How does a protein grip a helical surface where small and greasy residues lie among charged ones? That is the problem posed by this site on a CopG family transcriptional regulator from Pseudomonas. Glycine, alanine and valine offer places for a side chain to settle, but the arginines and acids around them need compatible neighbors. The binder here is a nanobody. Every structure and binding outcome below comes from a model's prediction, with nothing measured at the bench.

The target sequence: MAGNSQLEVTLQRAQERVGRVVGALTERDADHFESEAMGYLSALRDEQLLPDGHIDRLMIDLQRARQAWRKRA

The starting nanobody: QVQLVESGGGLVQAGGSLRLSCAASGSTAIYSVFGWYRQAPGKQRELVATITSFGYTNYADSVKGRFTISRDNAKNTVYLQMNSLKPEDTAVYYCRHELIPRDGVYSYWGQGTQVTVSS

Here is the predicted structure of the unmutated complex.
């Protein structure tokens, strides 16, 4: 596991990737950003760079972000 | 609840600049987006630019390179710097703020501010 400051940076980077979805201009971009975020989170889990609890929460956040995008569209 | 206060619209000659502001008060969330939309008479409302709570920006092709969206998280305010304005940019500009807390999705619109670009 990374130290506290590295863990915080990694978490913030993951949150930023999830958050891009809500700002997407098109469905193609929303799909792309969602796929990138899913891949990023999967890699973090596989490499144990974030605790599983953080990954599970970020996956929920990603679903919420895509739902928010769809309600706007 | 969120209230949005827009300002900065007006009349400007082609080639000129304007800066729109939209201050949001009330609730915040880790995941949020500000957006600027515009609507010209007889046309559909279109998305101009967005900025996420983490600073990631997107622009419509028609304004890319001329408009810059920014936000001040401390003031919970979004700005649209509009440079090299054209008559085609004439529209009512609306601020939208969307919050994505754990318990739902909440969306708010401003009342709009008129931008008129004369030849």
């Amino acid at each position: 596991m990374a130290g506290n400051s590295q863990l915080e940076v990694t978490l913030q980077r993951a949150q930023e990737r999830v958050g891009r979805v809500v700002g997407a201009l098109t469905e193609r971009d929303a799909d792309h950003f969602e796929s990138e975020a899913m891949g990023y989170l999967s890699a973090l889990r596989d490499e144990q760079l974030l605790p599983d609890g953080h990954i599970d929460r970020l996956m929920i956040d990603l679903q919420r972000a895509r739902q928010a995008w769809r309600k706007r569209a | 609840q969120v209230q949005l206060v827009e300002s900065g619209g007006g009349l400007v000659q082609a080639g000129g600049s304007l800066r729109l502001s939209c201050a949001a008060s009330g609730s915040t969330a880790i995941y949020s987006v500000f957006g600027w939309y515009r609507q010209a008479p007889g046309k559909q409302r279109e998305l101009v630019a967005t900025i996420t709570s983490f600073g990631y920006t997107n622009y419509a092709d028609s304004v890319k390179g001329r408009f810059t969206i920014s936000r001040d998280n401390a003031k919970n305010t979004v700005y649209l710097q509009m440079n090299s304005l054209k008559p085609e940019d004439t529209a009512v500009y609306y601020c939208r703020h969307e919050l994505i807390p754990r318990d739902g999705v909440y969306s708010y619109w401003g009342q709009g501010t008129q931008v008129t670009v004369s030849s």

Positions are numbered sequentially along each chain, not by an antibody scheme. Each variant is compared with its parent, the best design up to that point.

The first variant combines I30S, Y59M and R102Q, and is likely detrimental to binding. In the parent, I30 in CDR1 grazes the target's Q15, and Y59 in CDR2 grazes its L25. R102 in CDR3 lies against the target's R57, despite their shared charge, and makes a backbone hydrogen bond to its R64. Glutamine should ease that repulsion, yet the variant has no dependable placement, and the blame cannot be divided among the substitutions.

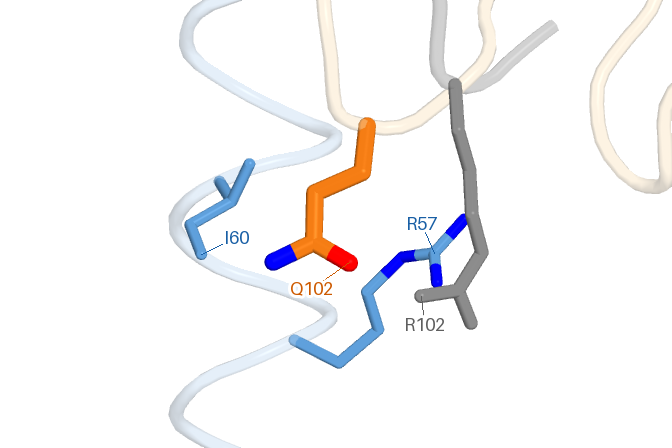
R102Q beside the target's R57 and I60, with the old side chain gray, the new one orange and target residues blue. The close-ups each come from a single predicted structure, whose polar contacts are dashed; the description keeps to bonds found in a majority of the models.

As for Y31T with F54H and Y59W, the binder is predicted to end up binding worse. Y31 in CDR1 covers the target's Q15, V18, G19 and D61, hydrogen bonding to the last. F54 in CDR2 rests on the target's Q12, Q15 and E16. Threonine has less reach, histidine is more polar and tryptophan adds bulk. Any of them might explain why the model cannot settle on a complex. The starting design stays the parent.

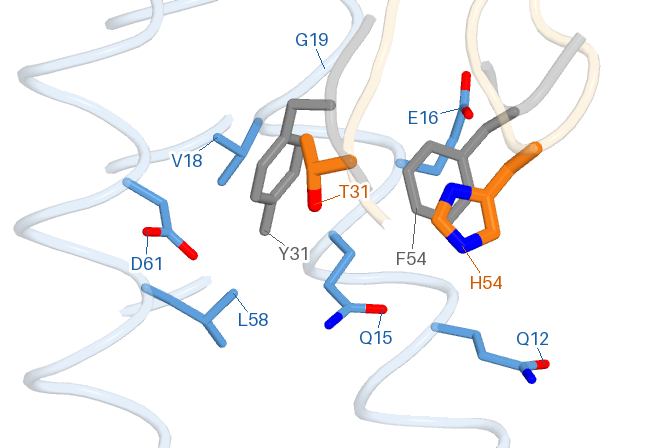
Y31T and F54H with the target's Q12, Q15, E16, V18, G19 and D61.

The computed affinity of the G104A variant comes out behind. This CDR3 glycine has no consistent contact with the target, so the contacts do not explain why alanine leaves the binding mode uncertain. The loop may need a backbone shape that glycine adopts more easily.

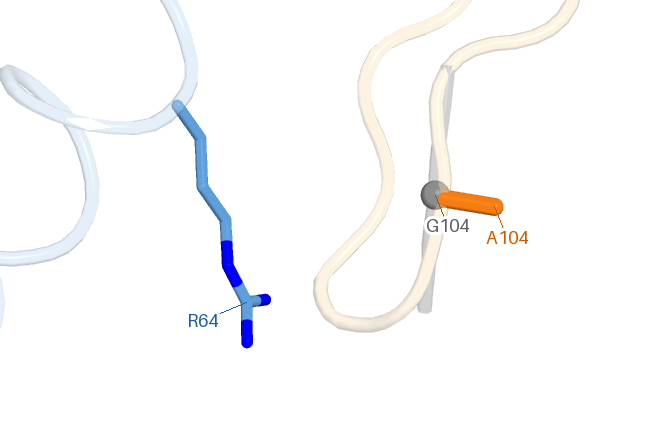
G104A and the target's R64.

Introducing I30H lowers the predicted affinity. Isoleucine only brushes the target's Q15, yet with histidine the whole placement becomes doubtful. Perhaps an aliphatic side chain here helps to shape CDR1.

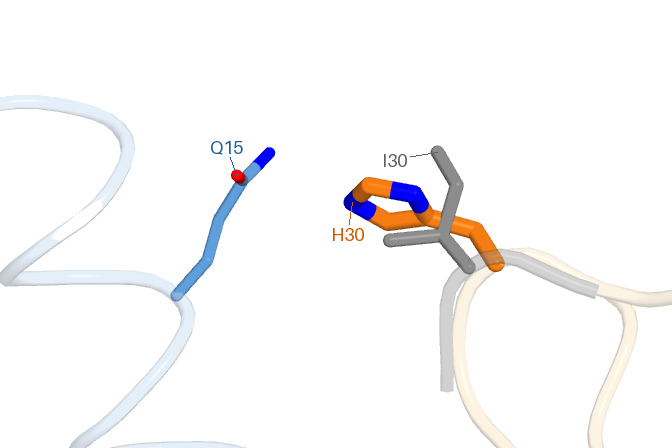
I30H next to the target's Q15.

Swap in Y31R and the model expects a weaker binder. Arginine could in principle pair with the target's D61, but no reliable complex emerges. A flexible, charged chain is probably a poor replacement for a flat ring lying over the target's V18 and G19.

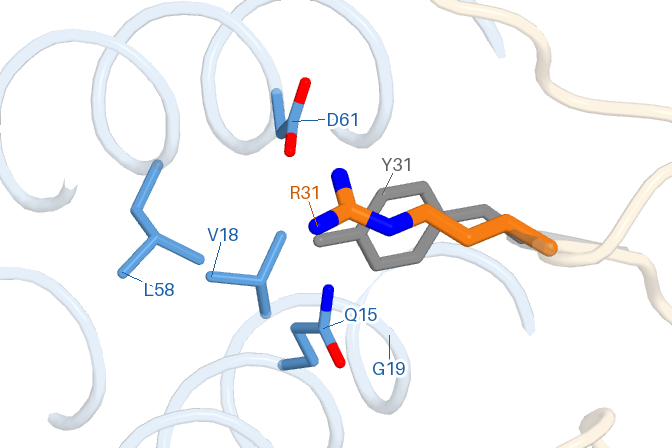
Y31R, laid onto the parent's pose, with the target's Q15, V18, G19 and D61.

F54I renders the binder less potent in the prediction. Isoleucine keeps the position hydrophobic, but the fit against the target's Q12, Q15 and E16 gives way to an unresolved pose. A broad ring may cover the stems of those polar side chains better than a branched group can.

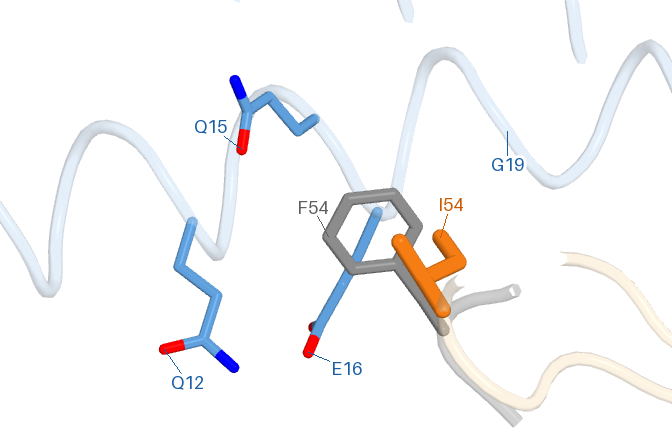
F54I facing the target's Q12, Q15, E16 and G19.

T52L is likely to harm binding. This CDR2 threonine skims the target's G19, R20, V22 and G23, and with leucine the model loses its hold on the complex. Glycines let a partner come very close to a helix, so there may be no room for a longer side chain.

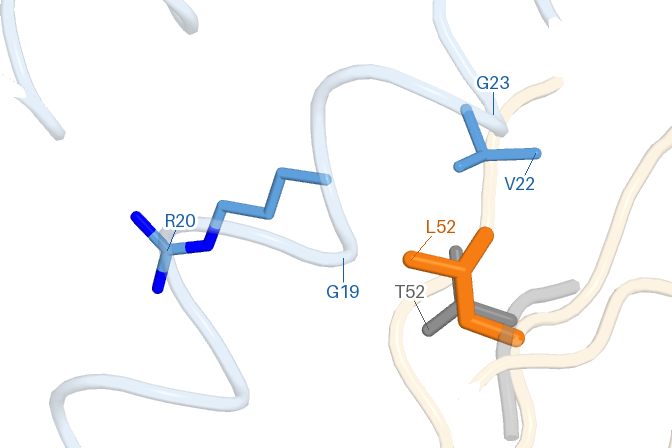
T52L over the target's G19, R20, V22 and G23.

With I30L, R102Y and D103N together, the binder is predicted to bind far better, and this variant becomes the parent. L30 brushes the target's Q15 just as isoleucine did. Y102 only grazes the target's R57 and R64, giving up both the backbone hydrogen bond and the close meeting of positive charges. N103 lightly touches R64, where the CDR3 aspartate had no regular partner. Relief of repulsion is a plausible reason, but no substitution is tested alone, and the earlier variant carrying R102Q also removed that charge and lost ground.

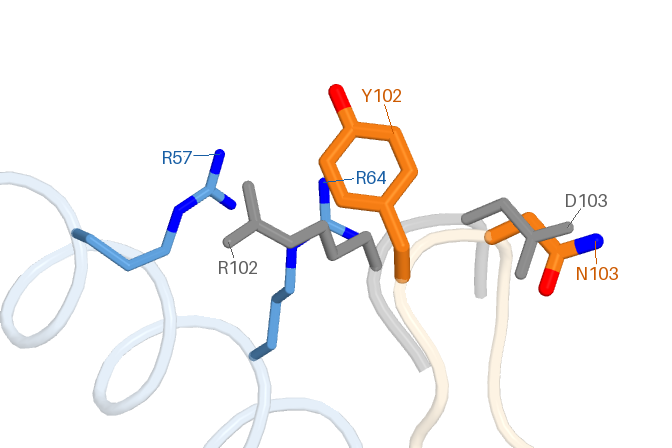
R102Y and D103N near the target's R57 and R64.

The modelled affinity of the Y31F variant falls far behind the new parent's. Phenylalanine keeps the ring that covers the target's Q15, V18 and G19, yet the pose is no longer trustworthy. Only the hydroxyl has gone, which suggests that its hydrogen bond to the target's D61 is central to the fit.

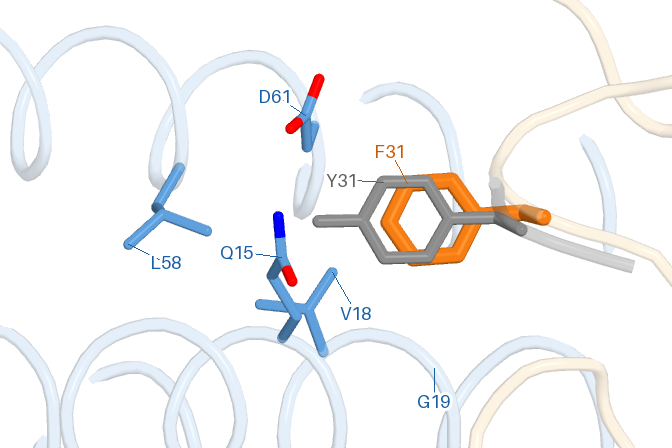
Y31F with the target's Q15, V18, G19 and D61.

Introducing F54T sharply decreases the expected affinity. In this parent the ring leans on the target's Q15 and E16, while the threonine variant finds no convincing position. Like isoleucine, threonine branches close to the backbone, and it offers even less surface to bury.

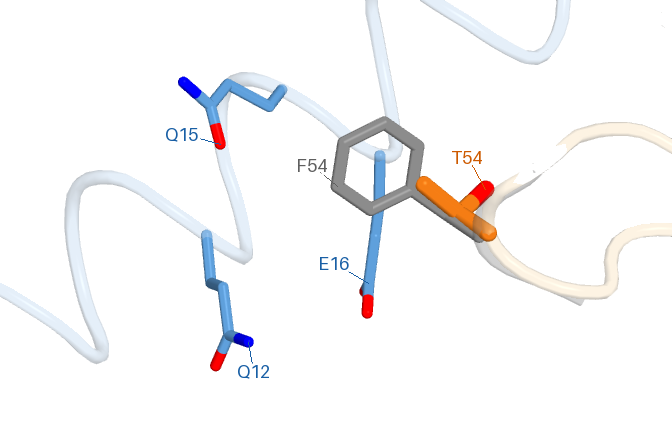
F54T beside the target's Q12, Q15 and E16.

Swap in L30Y and the predicted result is a much weaker binder. Leucine's light touch on the target's Q15 says little about why the placement becomes unreliable. Histidine also fared poorly here, so a polar ring may not suit this part of CDR1.

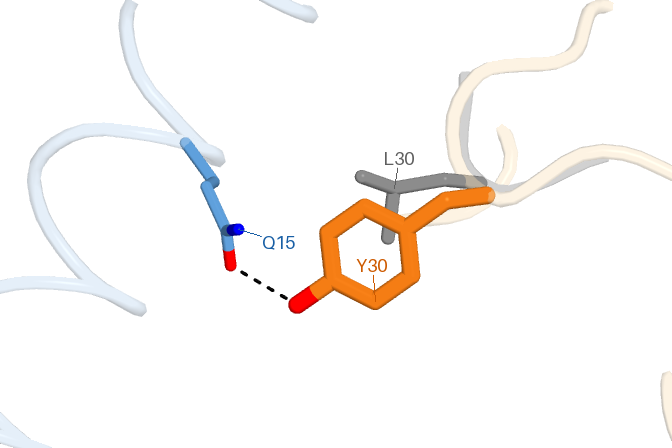
L30Y and the target's Q15.

F54L makes the binder less potent, by the model's estimate. The nanobody still docks, but in a shifted position. Leucine contacts the target's Q12 and E16 instead of Q15 and E16, and makes a backbone hydrogen bond to E16. The binder's V33 gains the target's G19, while Y31 leaves the target's V18 and D61 to lean on and hydrogen bond with E16. The new contacts apparently do not repay the lost ones, which hints that F54 helps keep Y31 in place.

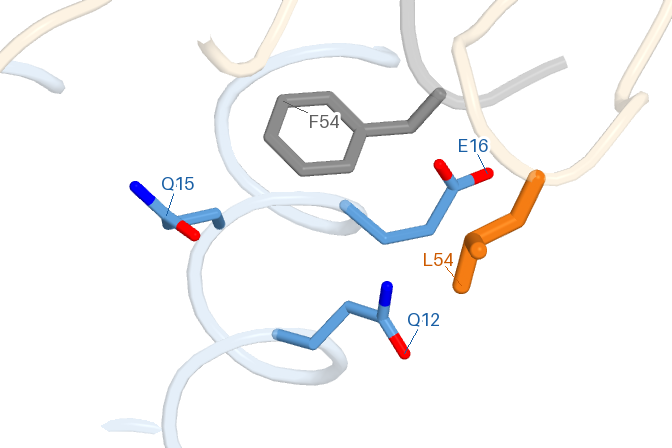
F54L against the target's Q12, Q15 and E16.

The combination of Y31R, T52V and N58G is likely very detrimental to binding. It removes the tyrosine that bonds to the target's D61 and the hydroxyl of T52, which skims the target's G19, R20 and G23. It also deletes the side chain of N58 in CDR2, which hydrogen bonds to the backbone of the target's G23 and rests on its L25. No clear complex remains. Y31R was harmful alone in the starting design, so this says little about the other two.

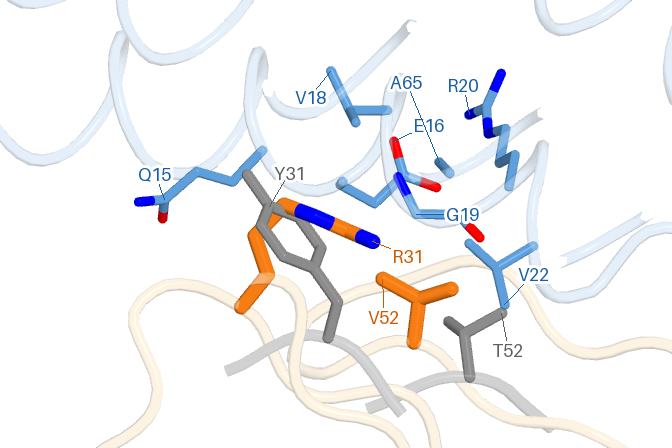
Y31R and T52V with the target's Q15, E16, V18, G19, R20 and V22.

As for N58L alone, the binder is expected to bind far worse. Leucine might seem a natural neighbor for the target's L25, but it cannot hydrogen bond to the G23 backbone, and the model cannot place the variant with any assurance. That polar contact probably matters more than extra hydrophobic surface.

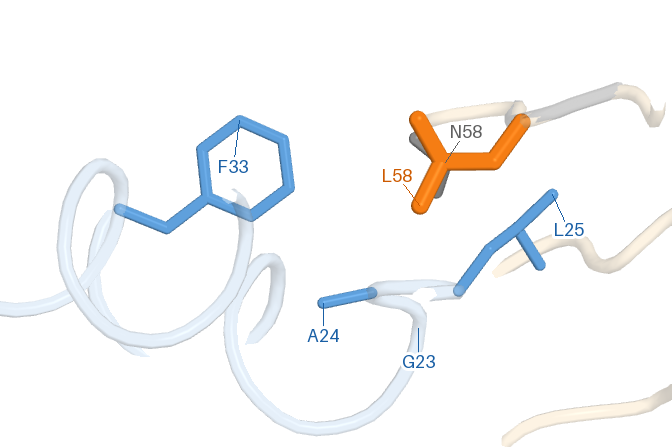
N58L, laid onto the parent's pose, by the target's G23, A24, L25 and F33.

The predicted affinity of the I100L variant comes out ahead, making it the parent. Isoleucine in CDR3 sits against the target's V22, R64 and A68. Leucine keeps V22 and A68, reaches A65, and now meets R64 through a backbone hydrogen bond. The binder's F54 also picks up the target's Q12. Moving the branch one carbon outward seems to suit this shallow hydrophobic patch.

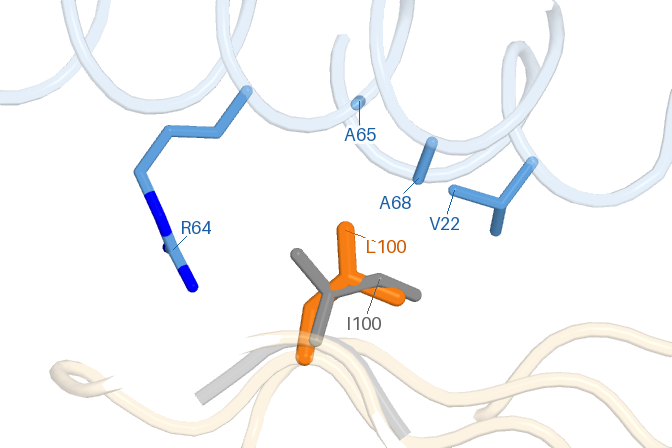
I100L among the target's V22, R64, A65 and A68.

Introducing Y56F increases the computed affinity, and the substitution is kept. Both CDR2 rings lie against the target's R20 and F33, so the contacts alone do not explain the gain. Unlike that of Y31, this hydroxyl shows no hydrogen bond to the target, and dropping it may spare the cost of burying an unpaired polar group.

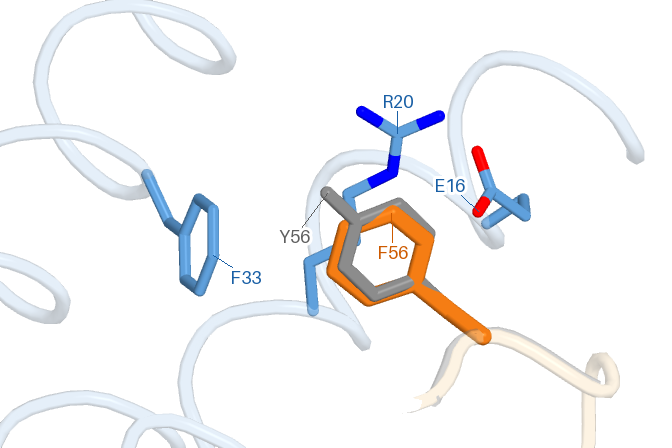
Y56F with the target's E16, R20 and F33.

The best design overall carries I30L, Y56F, I100L, R102Y and D103N. It is predicted to bind far better than the starting nanobody, and the model is confident of its interface.

Its sequence: QVQLVESGGGLVQAGGSLRLSCAASGSTALYSVFGWYRQAPGKQRELVATITSFGFTNYADSVKGRFTISRDNAKNTVYLQMNSLKPEDTAVYYCRHELLPYNGVYSYWGQGTQVTVSS

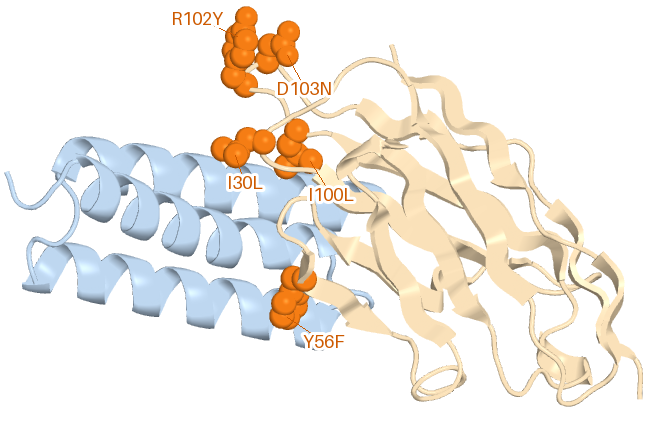
The final complex, with the target pale blue, the binder pale orange and side chains that differ from the start as orange spheres.

The predictions favor a binder with tyrosine at 31, its ring over the target's V18 and G19 and its hydroxyl bonded to D61. They favor phenylalanine at 54 against the target's Q15 and E16, and at 56 against its R20 and F33. Asparagine at 58 joins the binder's T50 in bonding to the target's G23 backbone, and leucine at 100 covers the target's V22, A65 and A68. In the final model, the backbones of the binder's P101 and G104 hydrogen bond to the target's R64. Leucine at 30 and neutral residues at 102 and 103 are favored as a set.

The same predictions argue against polar rings at 30, extra bulk at 52, smaller replacements for F54 and alanine in place of G104. They also discourage making the interface greasier everywhere: the hydroxyl at 56 is better dropped, but the polar groups at 31 and 58 have partners on the target and should stay.